The target is a glutaredoxin family protein from Bacillales, possibly a single domain of the full protein. Its binding site lies around a Cys-X-X-Cys motif typical of the family.

Target sequence: MPDTKVTLYRADWCIHCRNVKSWLDENNIAYEFKNVDELENQDYLTDLKAQGIPFFDVKKKGTNTVQITGFNREQLMGAMQ

The starting design is an 83-residue helical minibinder: DKEIEELFKIFLERMKNSKTFEEQKRLAIELAEKASRLLKEKRFREKIDYIREILKSDNDYAVSMAVLYFRRLVYDIREAARQ

Predicted complex (target, then binder):
């Protein structure tokens, strides 16, 4: 039972997003996709002053959400521990 | 406003078919140049200038950031035209 929720903000036009799904699947990480082409999701990112996509919200139960810009495997694994 | 929306639509399709970040960056710069020639109002031109500055950076995520700001700009232009 995963204690961690990962929300991935991505889009089809994003080259840096293309390998993320495969990596999440290979590591048995549960995740939810959000399409930044939807204005609501785009507004969320711009309000946070996110530096781009892929962008990750990583939430462990009982902790604050950790936000990560870019496909950084070590940073993502660290946030899930 | 319809012209800028069409430009952005075409741009996104070309982005989806691109195989390299450099090609995507070139496409984004081209879009900003075309939009700059179409948009006369200072408030919109200032936003395009900011997008151009983002695209000059060495940030790996500059292209995605530019697209996010450009989509918002297109929405703002459409809303202004309806008002």
């Amino acid at each position: 039972m995963p204690d961690t929720k990962v929300t991935l903000y991505r889009a089809d036009w994003c080259i840096h997003c293309r390998n993320v799904k495969s990596w999440l699947d290979e590591n048995n990480i549960a995740y939810e996709f959000k399409n930044v082409d939807e204005l609501e999701n785009q507004d969320y990112l711009t309000d946070l002053k996110a530096q781009g996509i892929p962008f990750f919200d990583v939430k462990k139960k009982g902790t604050n959400t950790v936000q990560i810009t870019g496909f950084n495997r070590e940073q993502l694994m660290g946030a899930m521990q | 406003d319809k012209e800028i929306e069409e430009l952005f639509k075409i741009f996104l399709e070309r982005m989806k078919n691109s195989k390299t970040f450099e090609e995507q960056k070139r496409l984004a710069i081209e879009l900003a140049e075309k939009a700059s020639r179409l948009l006369k109002e200072k408030r919109f031109r200032e936003k395009i200038d900011y997008i151009r500055e983002i695209l000059k950076s060495d940030n790996d995520y500059a292209v995605s950031m530019a697209v996010l700001y450009f989509r918002r700009l297109v929405y703002d232009i459409r809303e202004a035209a309806r008002q």

On the target, the site includes the loop from Asp12 to Cys14 and the helix bearing Ile15, His16 and Arg18. It extends to Val36 through Thr46, the loop from Ala50 to Pro54, and Thr69 through Phe71.

All structures and binding effects here are computed predictions, not experimental findings. Each step changes binder residues in the running best, initially the starting design.

## Step 1: Position 71

Binder Arg71, in helix 4, forms a salt bridge with target Asp37 and a hydrogen bond with target Gln42. Arg71→His: no predicted change in binding. Histidine hydrogen-bonds to both partners, apparently making up for the salt bridge. The starting design stays.

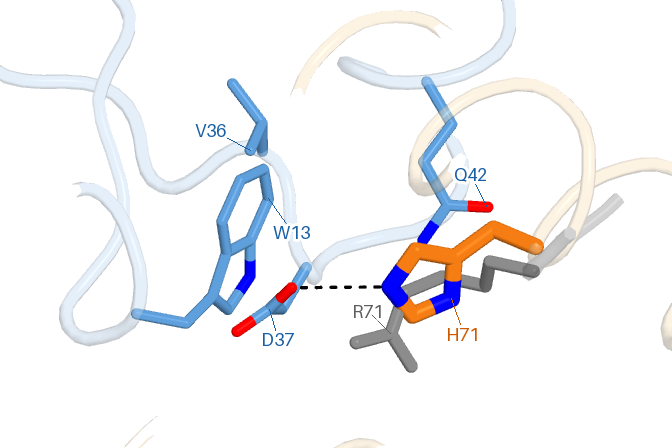
Arg71→His near target Asp37 and Gln42, with the old side chain gray, the new one orange and target residues blue. Only one of the repeated predictions is pictured each time, with dashes for its possible hydrogen bonds; a bond that most other predictions lack is treated as absent in the text.

## Step 2: Position 62

Binder Ala62, in helix 4, has no steady target contact. If you make Ala62→Arg, predicted binding goes up sharply, and this becomes the running best. Arg62 makes a backbone-to-backbone hydrogen bond with target Gln51, while binder Met65 gains contact with target Gly52 and binder Phe21 and Gln24 with target Ile15. Since alanine has the same backbone groups, arginine probably helps by reseating the binder.

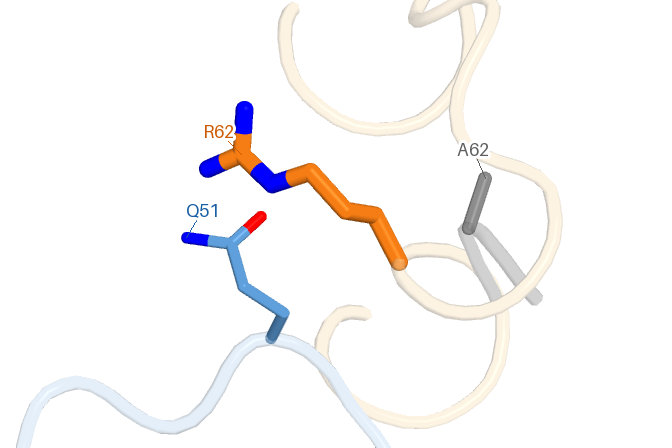
Ala62→Arg beside target Gln51.

## Step 3: Position 71 again

Binder Arg71 now touches only target Asp37, through its salt bridge. With Arg71→His, predicted binding stays put. Histidine rests against target Asp37, Leu39 and Gln42 and hydrogen-bonds to Gln42, but binder Leu68 loses its bond to Gln42. The trade seems even and is not kept.

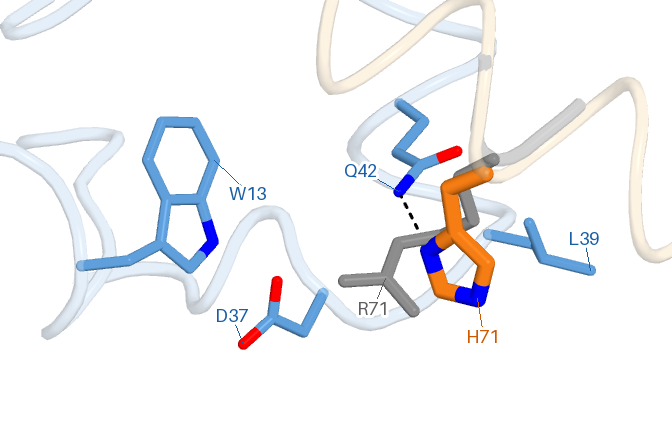
Arg71→His near target Asp37, Leu39 and Gln42.

## Step 4: Along helix 4

This step combines Ser64→Thr, Leu68→Val, Arg71→His and Tyr75→His. On the target, the serine touches Trp13 and Ile53, bonding to the latter's backbone; the leucine touches Trp13, Val36 and Gln42; the arginine pairs with Asp37; and the tyrosine meets Leu39.

The predicted outcome is a gain of affinity, and all four are carried forward. Thr64 and His75 preserve their predecessors' contacts, Val68 retains target Trp13 and Gln42, and His71 hydrogen-bonds to target Asp37 and Gln42. The compact, branched threonine and valine may fit more snugly, but no single change can take the credit.

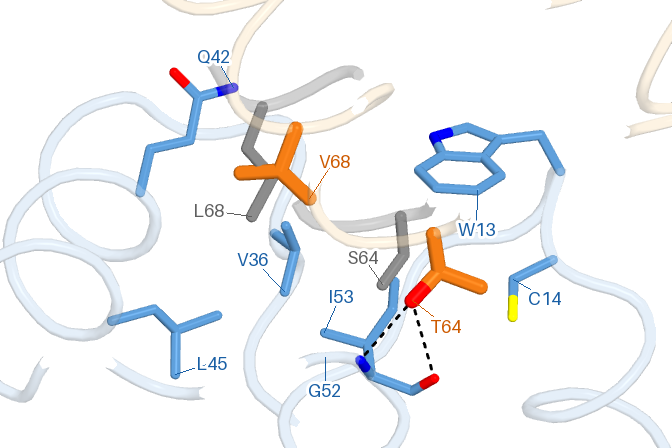
Leu68→Val and Ser64→Thr near target Trp13, Val36, Gln42 and Ile53.

## Step 5: Position 16

Binder Lys16, in helix 1, leans on target Trp13. The Lys16→Glu variant is predicted to be an equivalent binder and is set aside. Glutamate keeps the contact, which suggests that the side chain's carbon stem matters more than its charge.

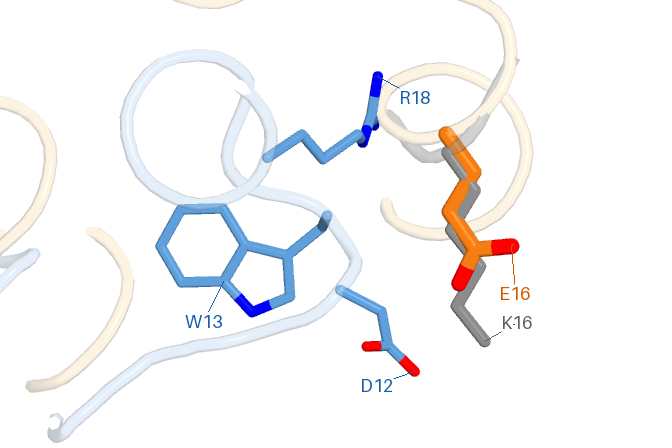
Lys16→Glu near target Asp12, Trp13 and Arg18.

## Step 6: Positions 21 and 24

In helix 2, binder Phe21 touches target His16, while binder Gln24 touches target Ile15 and hydrogen-bonds to the target backbone at Trp13 and Ile15. Phe21→Val with Gln24→Phe: a better binder by prediction, and the new running best.

Val21 still meets target His16, and Phe24 covers target Trp13, Cys14 and Ile15. The backbones of binder Met15 and Ser18 gain hydrogen bonds to target Arg18. An aromatic ring plausibly suits this nonpolar patch, although neither change is tested alone.

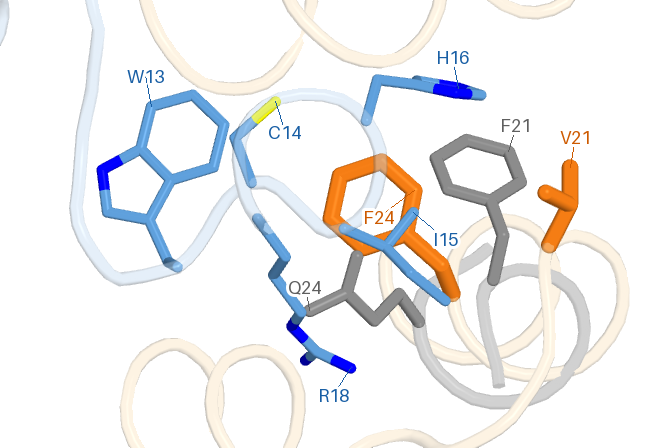
Gln24→Phe and Phe21→Val near target Trp13, Cys14, Ile15 and His16.

## Step 7: A ring at position 16

Binder Lys16 now touches target Asp12 and bonds through its backbone to target Arg18. If you make Lys16→His, predicted binding goes down steeply, so lysine stays. Histidine lies against target Trp13 and loses both earlier contacts. The ring may shift the end of helix 1 out of its bonding position.

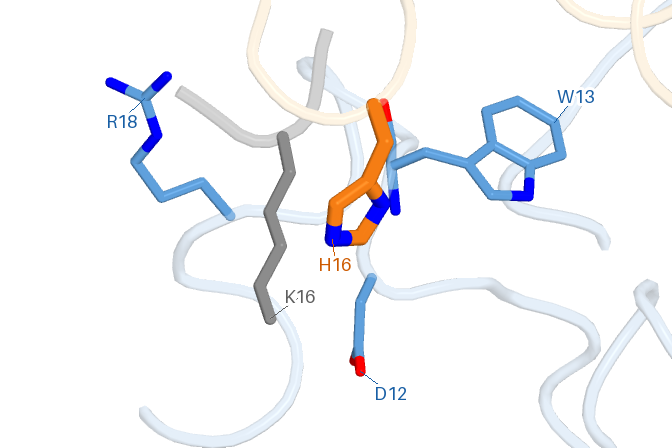
Lys16→His near target Asp12, Trp13 and Arg18.

## Step 8: Position 67

Binder Val67, in helix 4, sits against target Trp13. With Val67→Glu, predicted binding falls a long way, and the change is dropped. Glutamate only grazes target Ala11, Asp12 and Trp13, and binder Met15 and Lys16 lose their bonds to target Arg18. A carboxylate is probably a poor substitute for nonpolar packing, especially near an aspartate.

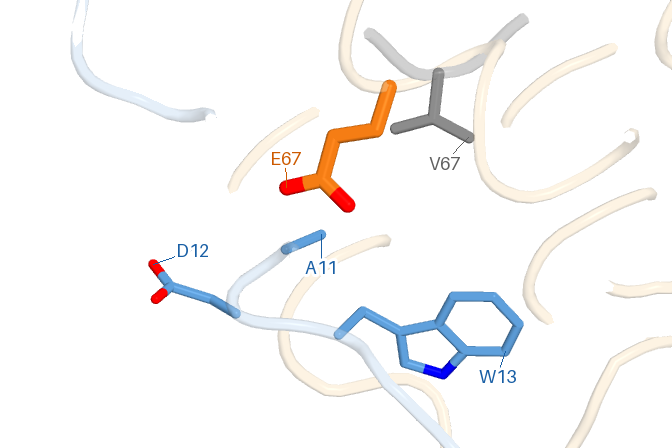
Val67→Glu near target Ala11, Asp12 and Trp13.

## Step 9: Positions 17, 18, 21 and 71

The changes are Asn17→Lys, Ser18→Glu, Val21→Leu and His71→Lys. On the target, the asparagine brushes Arg18, the serine's backbone bonds to Arg18, the valine touches His16, and the histidine contacts Asp37 and Gln42.

The predicted outcome is a large loss of affinity, so none is kept. The first three positions retain their contacts. Lys71 forms a salt bridge with target Asp37 but leaves Gln42, and binder Phe24 loses target Cys14. Arginine made similar contacts at position 71 without penalty, so the cause remains unclear.

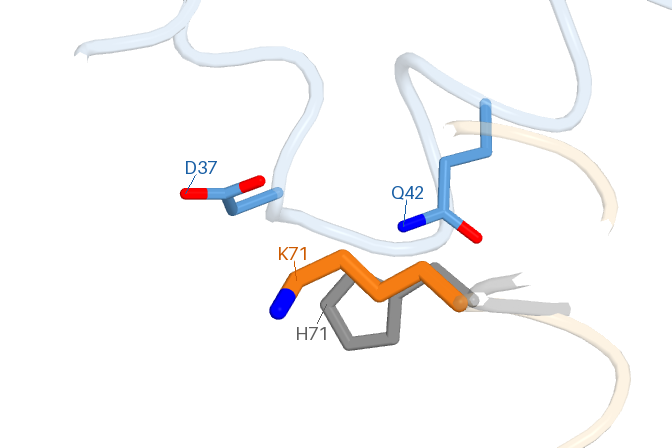
His71→Lys near target Asp37 and Gln42.

## Step 10: Charge at position 16

Binder Lys16 contacts target Asp12 and Arg18. On this newer design, the Lys16→Glu variant is again predicted to be equivalent, and lysine stays. Glutamate puts a like charge near Asp12 but, unlike histidine, preserves the backbone bond to Arg18, which may matter more.

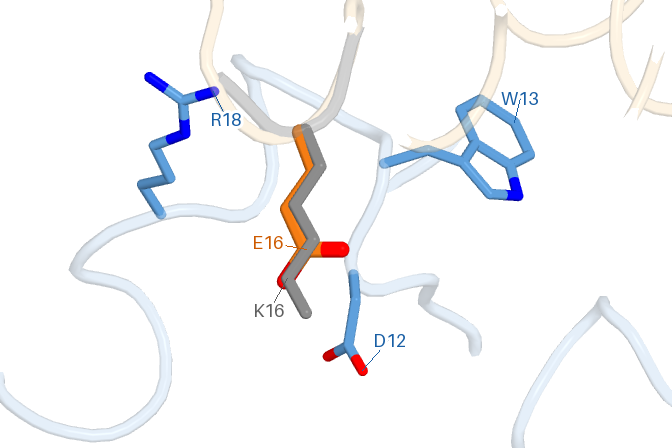
Lys16→Glu beside target Asp12 and Arg18.

## Step 11: Positions 16 and 55

Binder Lys16 meets target Asp12 and Arg18, while binder Leu55, in helix 3, has no steady target contact. Lys16→Glu with Leu55→Ala: no predicted change in binding, and neither is kept. Glutamate behaves as before, and alanine also stays clear of the target.

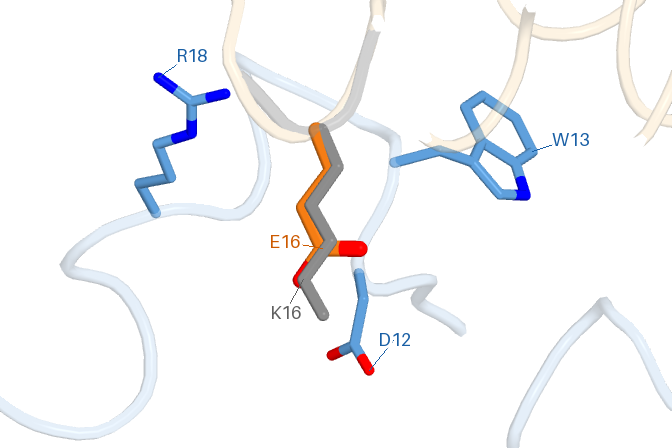
Lys16→Glu near target Asp12, Trp13 and Arg18.

## Step 12: Positions 32 and 60

Binder Ala32, in helix 2, makes no lasting target contact, and binder Asp60, in helix 4, skims target His16. If you make Ala32→Val and Asp60→Ser, predicted binding stays put, as does the running best. Ser60 hydrogen-bonds to His16, while Val32 finds no partner. Lost contacts elsewhere, including binder Thr64 with target Trp13, may offset the new bond.

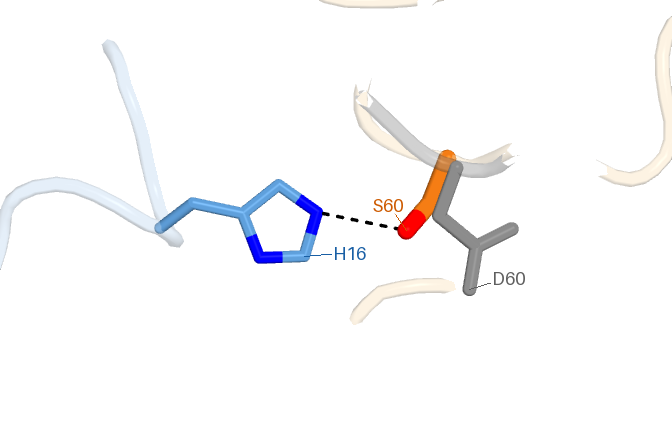
Asp60→Ser beside target His16.

## Step 13: Position 60 alone

Binder Asp60 has only its glancing contact with target His16. With Asp60→Ser alone, predicted binding holds level, and aspartate stays. The hydrogen bond forms again, and binder Thr64 again swaps target Trp13 for Cys14. An added hydrogen bond need not bring a net gain.

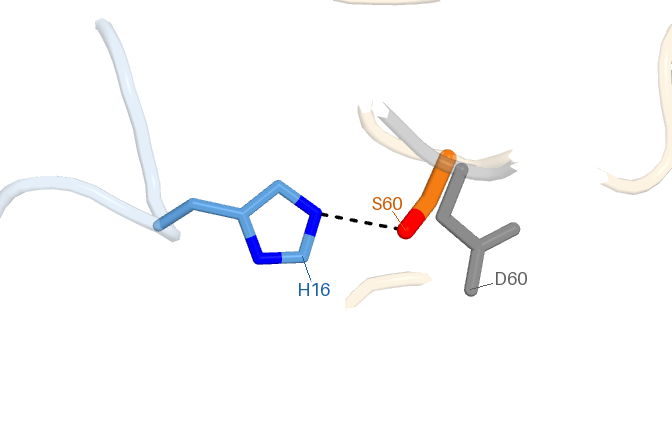
Asp60→Ser next to target His16.

## Step 14: Positions 62 and 65

In helix 4, binder Arg62 holds target Gln51 through packing and hydrogen bonds, and binder Met65 lies on target Gln51 and Gly52. For Arg62→Gly with Met65→Val, the predicted outcome is a large loss of affinity, and both are dropped. Glycine hardly reaches Gln51, while valine keeps methionine's partners and adds target Ala50. A weaker grip on Gln51 or a looser helix could be responsible, but the two changes cannot be separated.

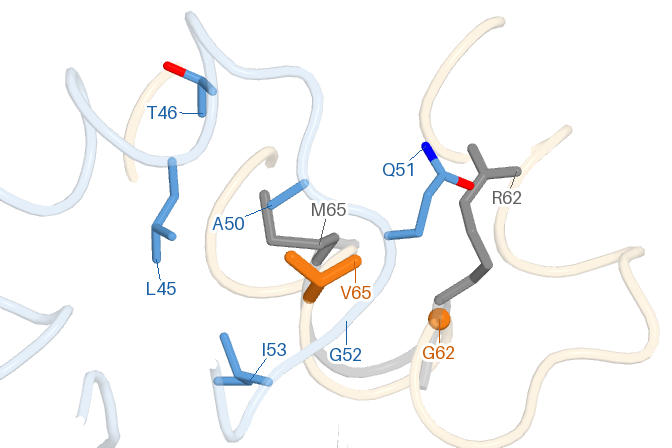
Met65→Val and Arg62→Gly near target Ala50, Gln51 and Gly52.

## Step 15: Position 15

Binder Met15, in helix 1, bonds through its backbone to target Arg18. The Met15→Ile variant is predicted to be a badly impaired binder and is discarded. Isoleucine touches target Trp13, but the Arg18 bond disappears and binder Phe24 loses target Cys14. Branching close to the backbone may disturb this end of the helix.

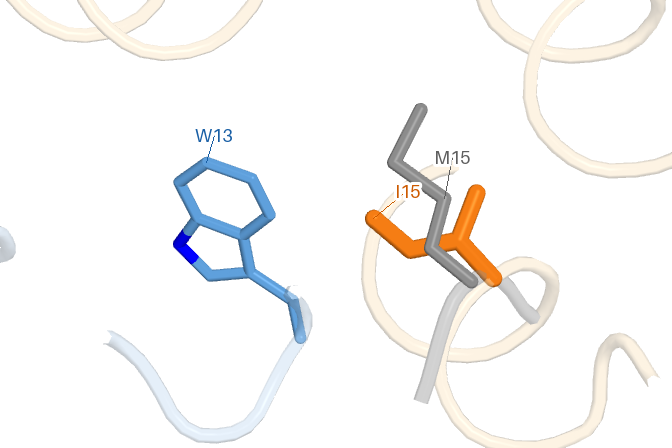
Met15→Ile beside target Trp13.

## Step 16: Positions 60, 61, 62 and 67

This step makes Asp60→Glu, Tyr61→His, Arg62→Tyr and Val67→Leu. On the target, the aspartate skims His16; the tyrosine touches His16 and Gly70 and bonds to the Phe71 backbone; the arginine holds Gln51; and the valine meets Trp13.

The result is a much worse binder by prediction, and none is kept. Glu60 settles against target His16 and Leu67 retains target Trp13. His61, however, touches only target Thr69, and Tyr62 contacts target Gln51 without the backbone-to-backbone bond. Either loss could contribute.

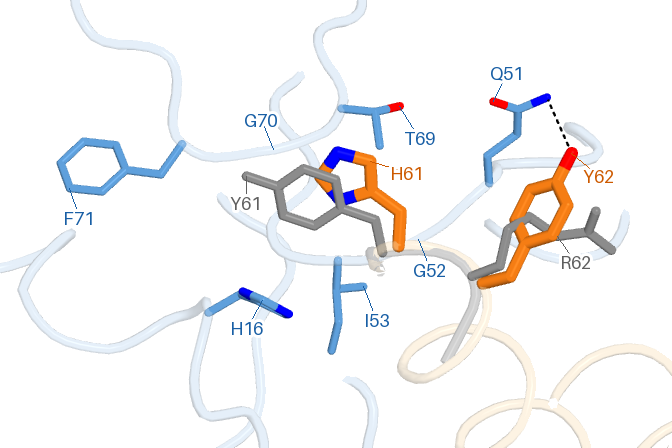
Tyr61→His and Arg62→Tyr near target His16, Gln51, Thr69 and Phe71.

## Step 17: Positions 16 and 17

Binder Lys16 contacts target Asp12 and Arg18, and binder Asn17 brushes Arg18. If you make Lys16→Glu and Asn17→Lys, predicted binding stays put, and neither is adopted. Both positions keep their contacts, suggesting that Asn17→Lys alone does not explain step 9.

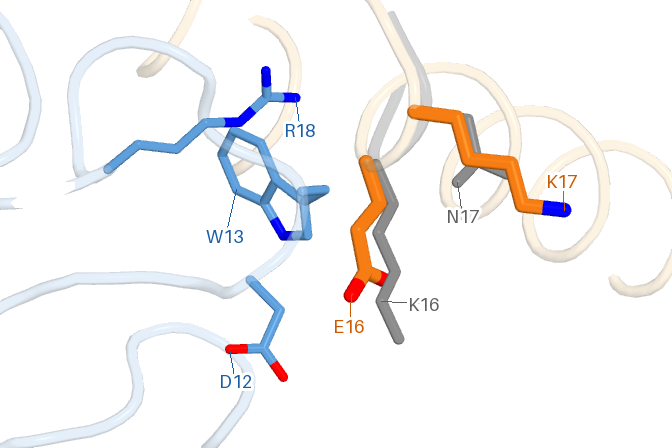
Lys16→Glu and Asn17→Lys near target Asp12 and Arg18.

## Step 18: Positions 13 and 16

Binder Glu13, in helix 1, has no steady target partner, while binder Lys16 meets target Asp12 and Arg18. With Glu13→Arg and Lys16→Glu, predicted binding is about the same, so the running best stands. Arg13 stays off the target and the backbone bond to Arg18 survives, probably explaining why both charge reversals are tolerated.

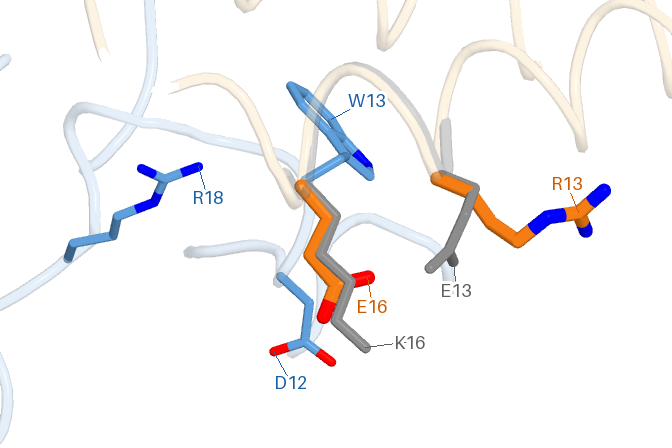
Lys16→Glu and Glu13→Arg near target Asp12, Trp13 and Arg18.

## Step 19: Position 10

Binder Ile10, in helix 1, makes no lasting target contact. For Ile10→Arg, the predicted outcome is no change in affinity, and isoleucine stays. Arginine makes no contact either, so this position seems to lie outside the interface.

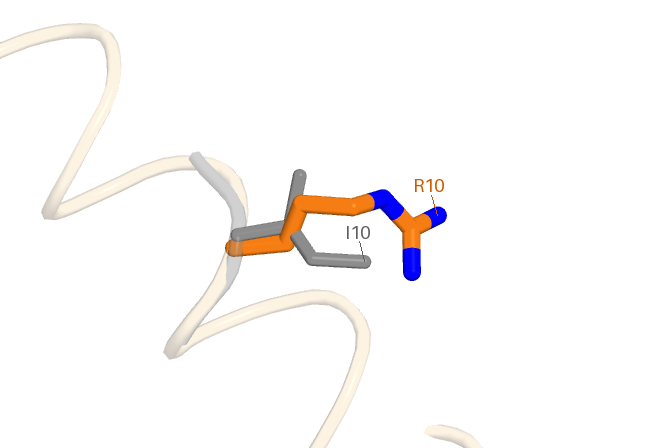
Ile10→Arg, with no target residue close enough to be drawn.

## What this target wants

The overall best design comes from step 6 and carries Phe21→Val, Gln24→Phe, Ala62→Arg, Ser64→Thr, Leu68→Val, Arg71→His and Tyr75→His. It is predicted to bind far better than the start, with a confidently modelled interface.

Final sequence: DKEIEELFKIFLERMKNSKTVEEFKRLAIELAEKASRLLKEKRFREKIDYIREILKSDNDYRVTMAVVYFHRLVHDIREAARQ

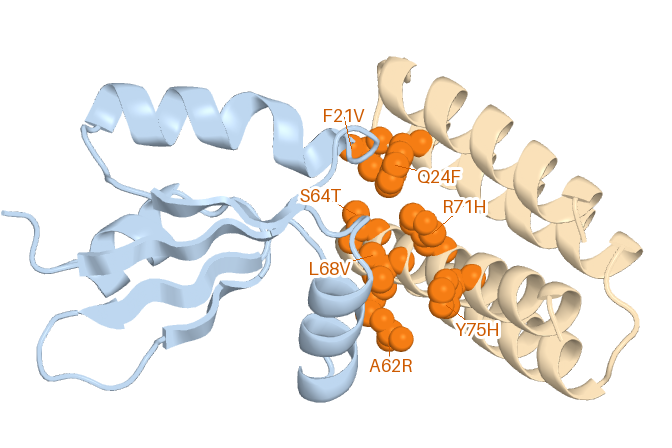
The final complex, with the target pale blue, the binder pale orange and side chains that differ from the start as orange spheres.

The predictions favor a largely nonpolar cradle for target Trp13, built from binder Leu12, Phe24, Thr64, Val67 and Val68, with the aromatic ring also covering target Cys14 and Ile15. They favor arginine at binder position 62 against target Gln51, which is the one large gain traced to a single change. Binder Met65 lies alongside it, and binder Tyr61 spans target His16, Gly70 and Phe71.

Target Arg18 appears to want backbone hydrogen bonds from binder positions 15, 16 and 18, with unbranched, flexible side chains at the first two. Target Asp37 and Gln42 accept histidine or arginine at binder position 71, while binder Arg72 pairs with target Asp43 and binder His75 rests on target Leu39.

The predictions argue against glutamate at binder position 67, isoleucine at 15 and histidine at 16. Combinations that replace Arg62 or Tyr61 also fare poorly, and changes away from the interface offer no predicted gain.